# Side-chain replacements in a minibinder against ribosomal protein uL18

Target, large ribosomal subunit protein uL18: MITKVDRNAVRKKRHARIRKKIFGTTERPRLSVFRSNKHIYAQIIDDTKSATIVSASTLDKEFGLDSTNNIEAAKKVGELVAKRALEKGIKQVVFDRGGYLYHGRVKALADAAREAGLEF

Starting binder: GYLRRRVIERIDILIEVARLYRDNPDDEDILQLFKDEAEILMDAIDEYGGEYYIYELEVIDEWKRFPDAEHVDFLIEILEELKERLQ

Here is the predicted structure of the unmutated complex.
Amino acid sequence: MITKVDRNAVRKKRHARIRKKIFGTTERPRLSVFRSNKHIYAQIIDDTKSATIVSASTLDKEFGLDSTNNIEAAKKVGELVAKRALEKGIKQVVFDRGGYLYHGRVKALADAAREAGLEF
Amino acid sequence: GYLRRRVIERIDILIEVARLYRDNPDDEDILQLFKDEAEILMDAIDEYGGEYYIYELEVIDEWKRFPDAEHVDFLIEILEELKERLQ
């Protein structure tokens, strides 16, 4: 009954299943997007430092809209994350659309981030 | 069965630890506990049926690797959705 689980083998198998991510640097960090059924989350990550630099979500107090899962919500999250990045001196990112198609909420978020001043 | 119940149990534990991390973002012991429990949950999901929960594994892995106490409530939302599906 006692079967020793090889955690390295389990974790290696897990990493092979997980989507390959675009790598963000300090100079061009990674803008990443996740969605739940109700919410949208964006983060800007320096992969060389294993650090989230800024983030924004529909759960933010500054979000300010009644709906959290539509195009308008995605635009607001994109605007918020971009403003926060610019306040920290980050102008250039690499966009990681996270296995989503580039349309709808994901596109709206990216377009709003661009309009707010991020370059990608 | 046993593996499903273990995943649900570990979801509940990670949610509580995530709330501790949210409320104590500068506590390095709580951060390490959060990372440890994220890994334990991912291991449990892998044993149960990792190929069916790739998105959830990706989200949990992201928070383990790039913690974000300010918005960890998003992770909690994902975990609650997963728990509901496992019923």
């Amino acid at each position: 009954m006692i079967t020793k689980v090889d955690r390295n083998a389990v974790r290696k198998k897990r990493h092979a299943r997980i989507r390959k991510k675009i790598f963000g640097t300090t100079e061009r960090p990674r803008l990443s997007v996740f969605r739940s059924n109700k919410h949208i989350y964006a983060q800007i990550i320096d992969d060389t430092k294993s650090a989230t630099i800024v983030s924004a979500s529909t759960l933010d107090k500054e979000f300010g809209l009644d709906s959290t899962n539509n195009i308008e919500a995605a635009k607001k999250v994109g605007e918020l994350v971009a403003k926060r990045a610019l306040e920290k001196g980050i102008k250039q990112v690499v966009f990681d659309r996270g296995g989503y198609l580039y349309h709808g909420r994901v596109k709206a978020l990216a377009d709003a981030a661009r309009e707010a001043g991020l370059e990608f | 069965g046993y593996l499903r119940r273990r995943v649900i149990e570990r979801i509940d534990i990670l949610i509580e630890v995530a709330r501790l991390y949210r409320d104590n973002p500068d506590d390095e012991d709580i951060l390490q506990l959060f990372k440890d429990e994220a890994e334990i949950l991912m291991d449990a999901i892998d044993e149960y049926g990792g190929e069916y929960y790739i998105y959830e594994l990706e989200v949990i892995d992201e928070w383990k690797r790039f913690p974000d106490a300010e918005h960890v409530d998003f992770l909690i939302e994902i975990l609650e959705e997963l728990k509901e599906r496992l019923q």

All structures and binding effects described here were computed, and none were measured.

## D46->Y and F74->E

The consequence of D46->Y with F74->E was much weaker predicted binding. In the starting binder, D46 in helix 2 formed salt bridges with target R14 and R17, while F74 in helix 4 lay against target F34, Y41 and neighboring residues. The variant could not be placed reliably on the target. Losing the acid or putting a charge into an aromatic contact could each have been responsible, and the starting design remained the parent sequence.

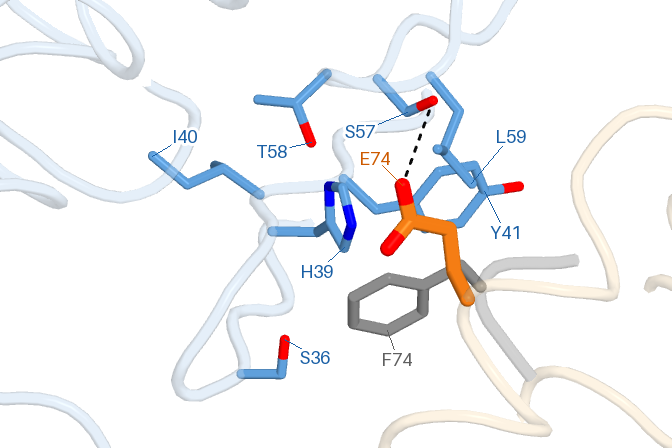
Binder F74->E near target S36, H39, I40 and Y41, with the old side chain in gray, the new one in orange and target residues in blue. These views use one predicted model apiece and draw its polar contacts as dashes; a bond that most other predictions lack is treated as absent in the text.

## E62->Q

The E62->Q form was predicted to bind better than the parent sequence. E62, in helix 3, had formed salt bridges with target K21 and R30. Glutamine instead hydrogen-bonded to target K21, S32 and Q43, kept the packing against F34 and reached I45. The following binder loop gained backbone hydrogen bonds, from F66 to target Q43 and from P67 to target T52. An amide both donates and accepts hydrogen bonds, which may have suited this partly polar, partly hydrophobic site better than a charge. This variant became the parent sequence.

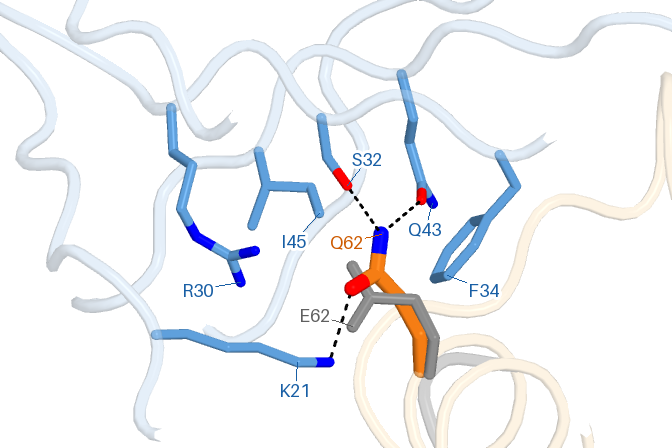
Binder E62->Q with target K21, R30, S32, F34, Q43 and I45.

## I54->L

Predicted affinity for the I54->L variant stayed about the same. Both isomers packed against target R17 from helix 3, and binder E39 gained packing against target R11. The position of the side-chain branch seemed to matter little, and the parent sequence was retained.

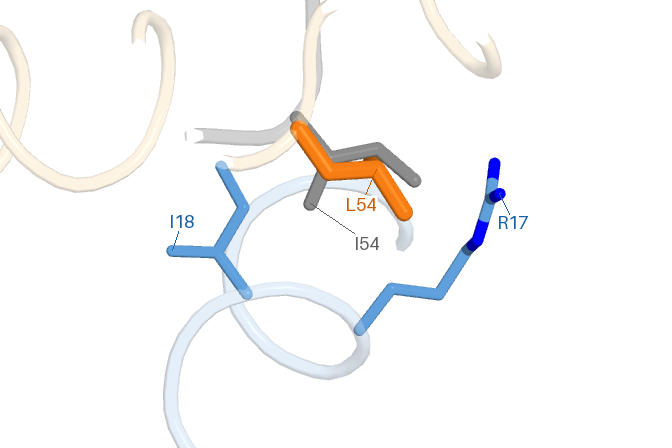
Binder I54->L beside target R17 and I18.

## E77->S

When E77->S was made, modelled binding went down. From helix 4, E77 had hydrogen-bonded to target S36 and rested against H39, whereas serine only grazed them. It was probably too short to reach this target loop, and the replacement was discarded.

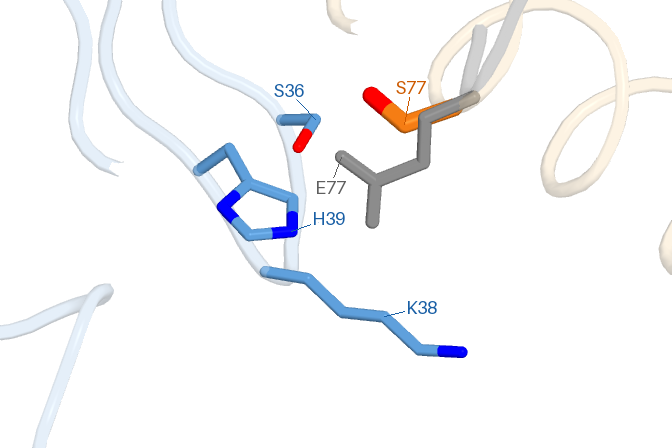
Binder E77->S near target S36, K38 and H39.

## Y55->S

For Y55->S, computed binding showed no clear shift. Y55 in helix 3 had packed against target F34 and Y100 and hydrogen-bonded to Y100 and the R35 backbone. Serine made no lasting contact. New salt bridges, from binder E58 to target K20 and binder D61 to target R19, may have compensated, although binder Q62 and D68 also lost contacts. The parent sequence was unchanged.

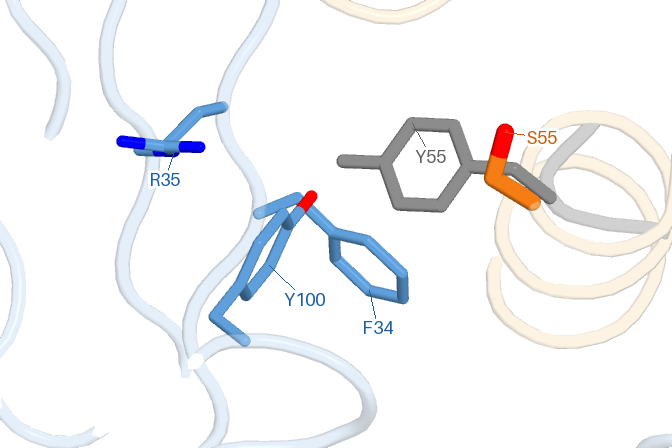
Binder Y55->S with target F34, R35 and Y100.

## D43->K and H71->N

Combining D43->K with H71->N greatly weakened predicted binding. D43 in helix 2 had paired with target R11 and R14. Lysine, plausibly repelled by these arginines, made no stable contact, and neighboring binder residues E39 and M42 lost their hold on them too. In the binder loop, asparagine at 71 still touched target Y41 and S55 and added a hydrogen bond to S57, but lost histidine's contacts with A56 and D60. The two effects could not be separated, and neither replacement was kept.

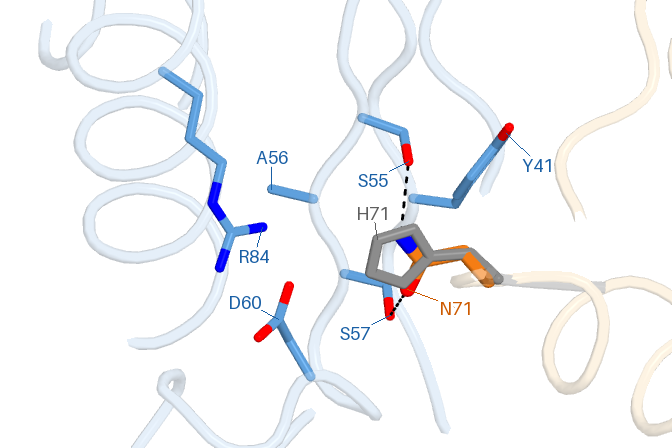
Binder H71->N with target Y41, S55, A56, S57 and D60.

## D43->S

The D43->S form performed on a par with the parent sequence in the predictions. Serine gave up the salt bridges to target R11 and R14 and only brushed R14. This acid thus appeared dispensable, perhaps because binder E39 and D46 lay beside the same arginine-rich helix. D43 was retained.

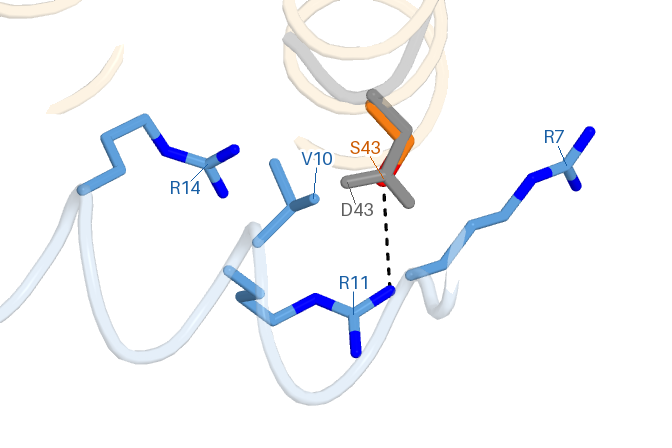
Binder D43->S near target R7, V10, R11 and R14.

## Q62->Y and F74->S

Predicted affinity for the Q62->Y, F74->S variant fell sharply, and no dependable bound arrangement emerged. Tyrosine may have been too bulky for the site where glutamine bonded to target K21, S32 and Q43, while serine removed the ring that had lain against target F34 and Y41. Either could explain the loss, and both were rejected.

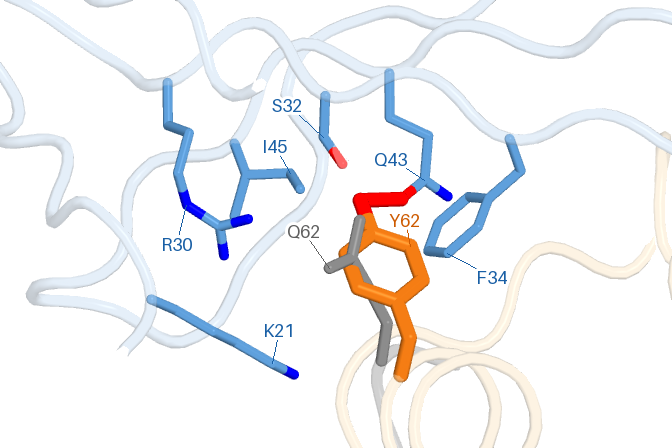
Binder Q62->Y with target K21, R30, S32, F34, Q43 and I45.

## I54->L and W63->F

When I54->L and W63->F were made together in helix 3, expected binding went up. Leucine packed against target R17 as isoleucine had, and phenylalanine against target Y41 as tryptophan had. Binder Q62 gained a hydrogen bond to target R30, and binder E39 gained packing against target R11. Because I54->L alone had been neutral, the gain probably came from W63->F or from the combination. The smaller ring may have let the helix settle more closely. Both replacements entered the parent sequence.

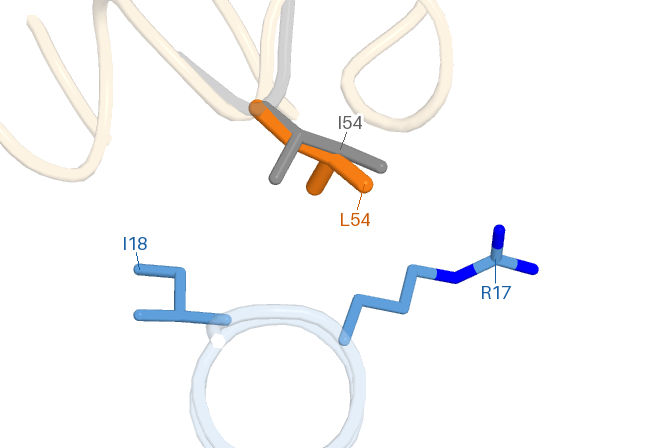
Binder I54->L next to target R17 and I18.

## V59->A and D68->I

For V59->A with D68->I, computed binding moved steeply downward. Alanine at 59 in helix 3 still touched target F34. Isoleucine at 68, in the binder loop, kept contact with target T52 but could not reproduce aspartate's hydrogen bonds to Y41 and S55. Binder F66 also lost its backbone hydrogen bond to T52. A loosened loop was a plausible cause, although the smaller side chain at 59 may have contributed. The parent sequence was retained.

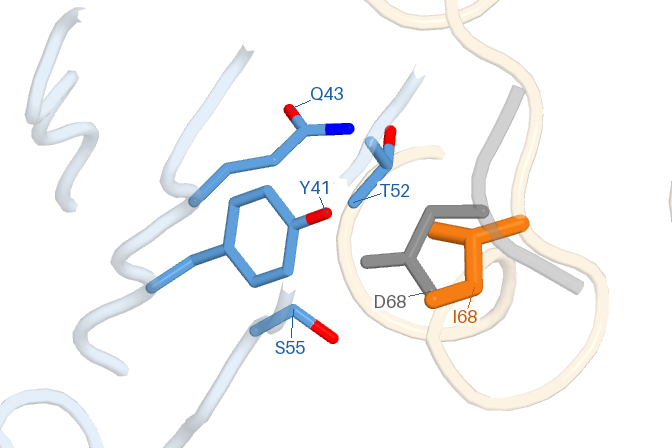
Binder D68->I with target Y41, Q43, T52 and S55.

## D43->E and Q62->K

The consequence of D43->E with Q62->K was a large loss of predicted binding. Glutamate at 43 kept the salt bridge to target R7 but not that to R14. Lysine at 62 lost the hydrogen bonds to target R30 and Q43 and placed a positive charge near R30, while binder F66 lost its backbone bond to Q43. Since position 43 had tolerated serine, lysine was the likelier cause, though it was not tested alone. Neither replacement was carried forward.

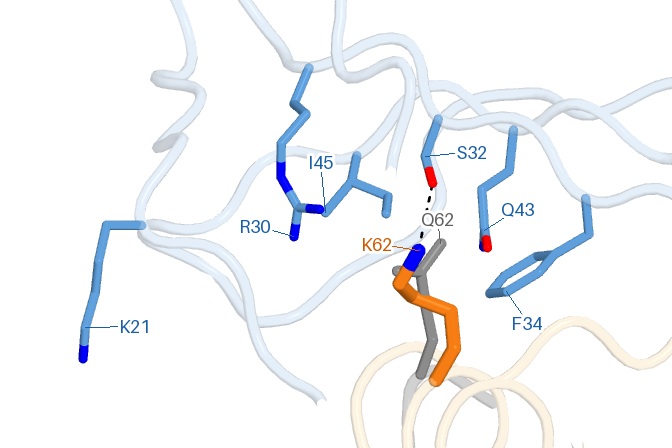
Binder Q62->K with target K21, R30, S32, F34, Q43 and I45.

## L54->E and F74->V

The L54->E, F74->V form was predicted to bind less well than the parent sequence. Glutamate at 54 added a salt bridge to target R17. Valine at 74 touched target Y41 and L59 but no longer reached F34, R35, S36 or H39, and binder E58 also lost contact with F34. The lost packing may have outweighed the new charge pair, and the variant was discarded.

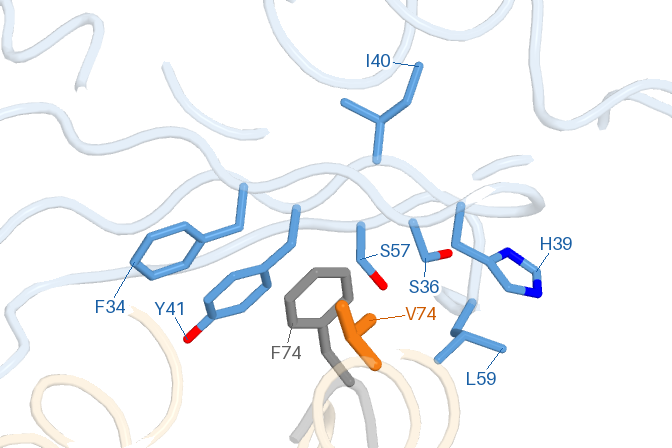
Binder F74->V near target F34, S36, H39, Y41 and L59.

## E51->R and L57->A

Predicted affinity for the E51->R, L57->A variant was essentially unchanged. At position 51 in helix 3, both glutamate and arginine only skimmed target R17. Alanine at 57 lost leucine's packing against target R14 and lay just within reach of I18. Both positions seemed peripheral, and the parent sequence was kept.

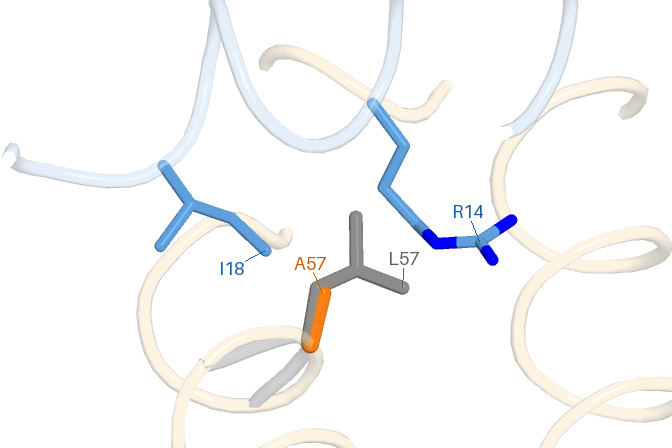
Binder L57->A near target R14 and I18.

## E28->K

When E28->K was made, modelled binding held roughly steady. Neither side chain at this helix 2 position made a persistent contact with the target, which probably explained the tolerance of charge reversal. The replacement was not adopted.

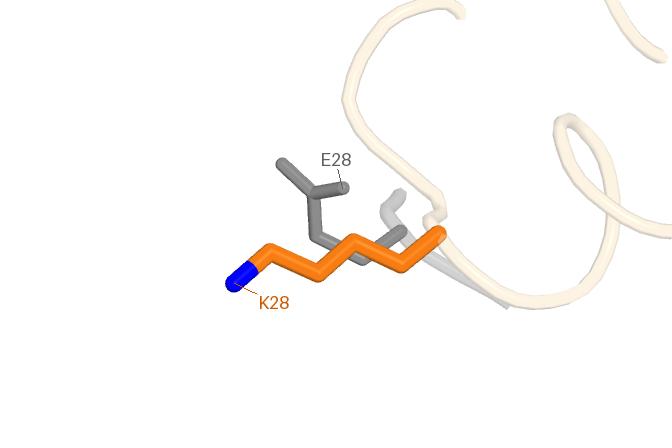
Binder E28->K, with no target residue close enough to be drawn.

## M42->I

For M42->I, computed binding moved downward. Methionine in helix 2 had packed against target R14, whereas isoleucine made no lasting contact. Salt bridges from binder D43 to target R14 and binder E58 to target R19 also disappeared. The long, flexible methionine may have reached the arginine where a shorter, branched side chain could not. M42 was retained.

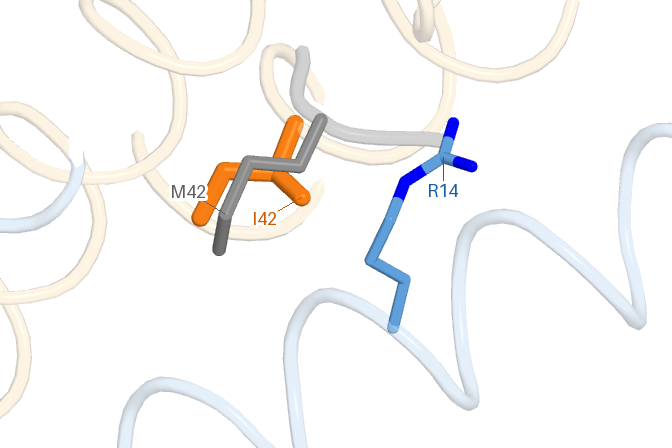
Binder M42->I beside target R14.

## E39->L

The E39->L replacement preserved predicted binding. Leucine, in helix 2, gave up the salt bridges to target R11 and R14 and made only glancing contact with them, while binder D43 gained packing against target R7 and R11. As at position 43, the remaining acids may have sufficed. The parent sequence was unchanged.

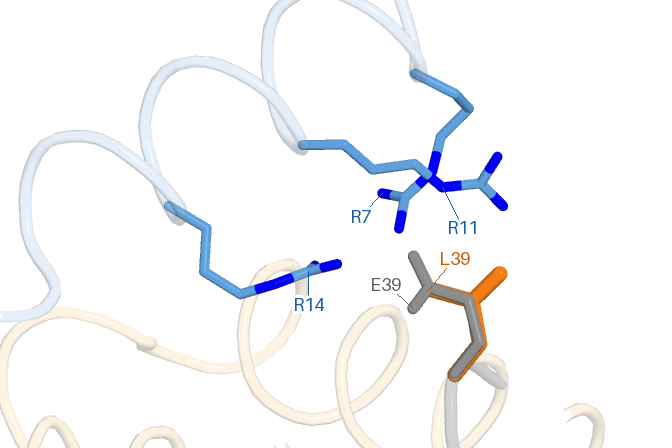
Binder E39->L with target R7, R11 and R14.

## Final design and target preferences

The best design carried I54->L, E62->Q and W63->F. It had a confidently modelled interface and was predicted to bind far better than the starting binder.

Final sequence: GYLRRRVIERIDILIEVARLYRDNPDDEDILQLFKDEAEILMDAIDEYGGEYYLYELEVIDQFKRFPDAEHVDFLIEILEELKERLQ

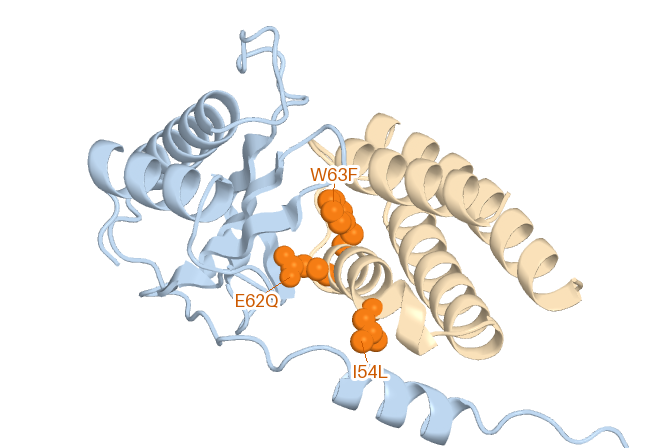
The final complex, with the target in pale blue, the binder in pale orange and side chains that differ from the start as orange spheres.

On the target's strands, the predictions favored glutamine over glutamate at binder position 62, bonding to target R30, S32 and Q43, and phenylalanine at 63 (tested alongside L54) against target Y41. They also supported keeping the ring of binder F74 against target F34 and Y41, and the hydrogen-bonding binder loop residues D68 and H71 beside target S55, although these positions were changed only in pairs with others. Binder position 77 favored glutamate over serine for reaching target S36 and H39.

Along the target's arginine-rich helix, the predictions favored methionine at binder position 42 against target R14, flanked by acidic residues, of which E39 or D43 could be spared individually. Binder positions 28, 51, 55 and 57 tolerated the replacements tried. The changes to avoid were isoleucine at 42 and serine at 77 and, on the less direct evidence of paired replacements, lysine at 43 or 62, tyrosine at 46 or 62, isoleucine at 68 and loss of the aromatic ring at 74.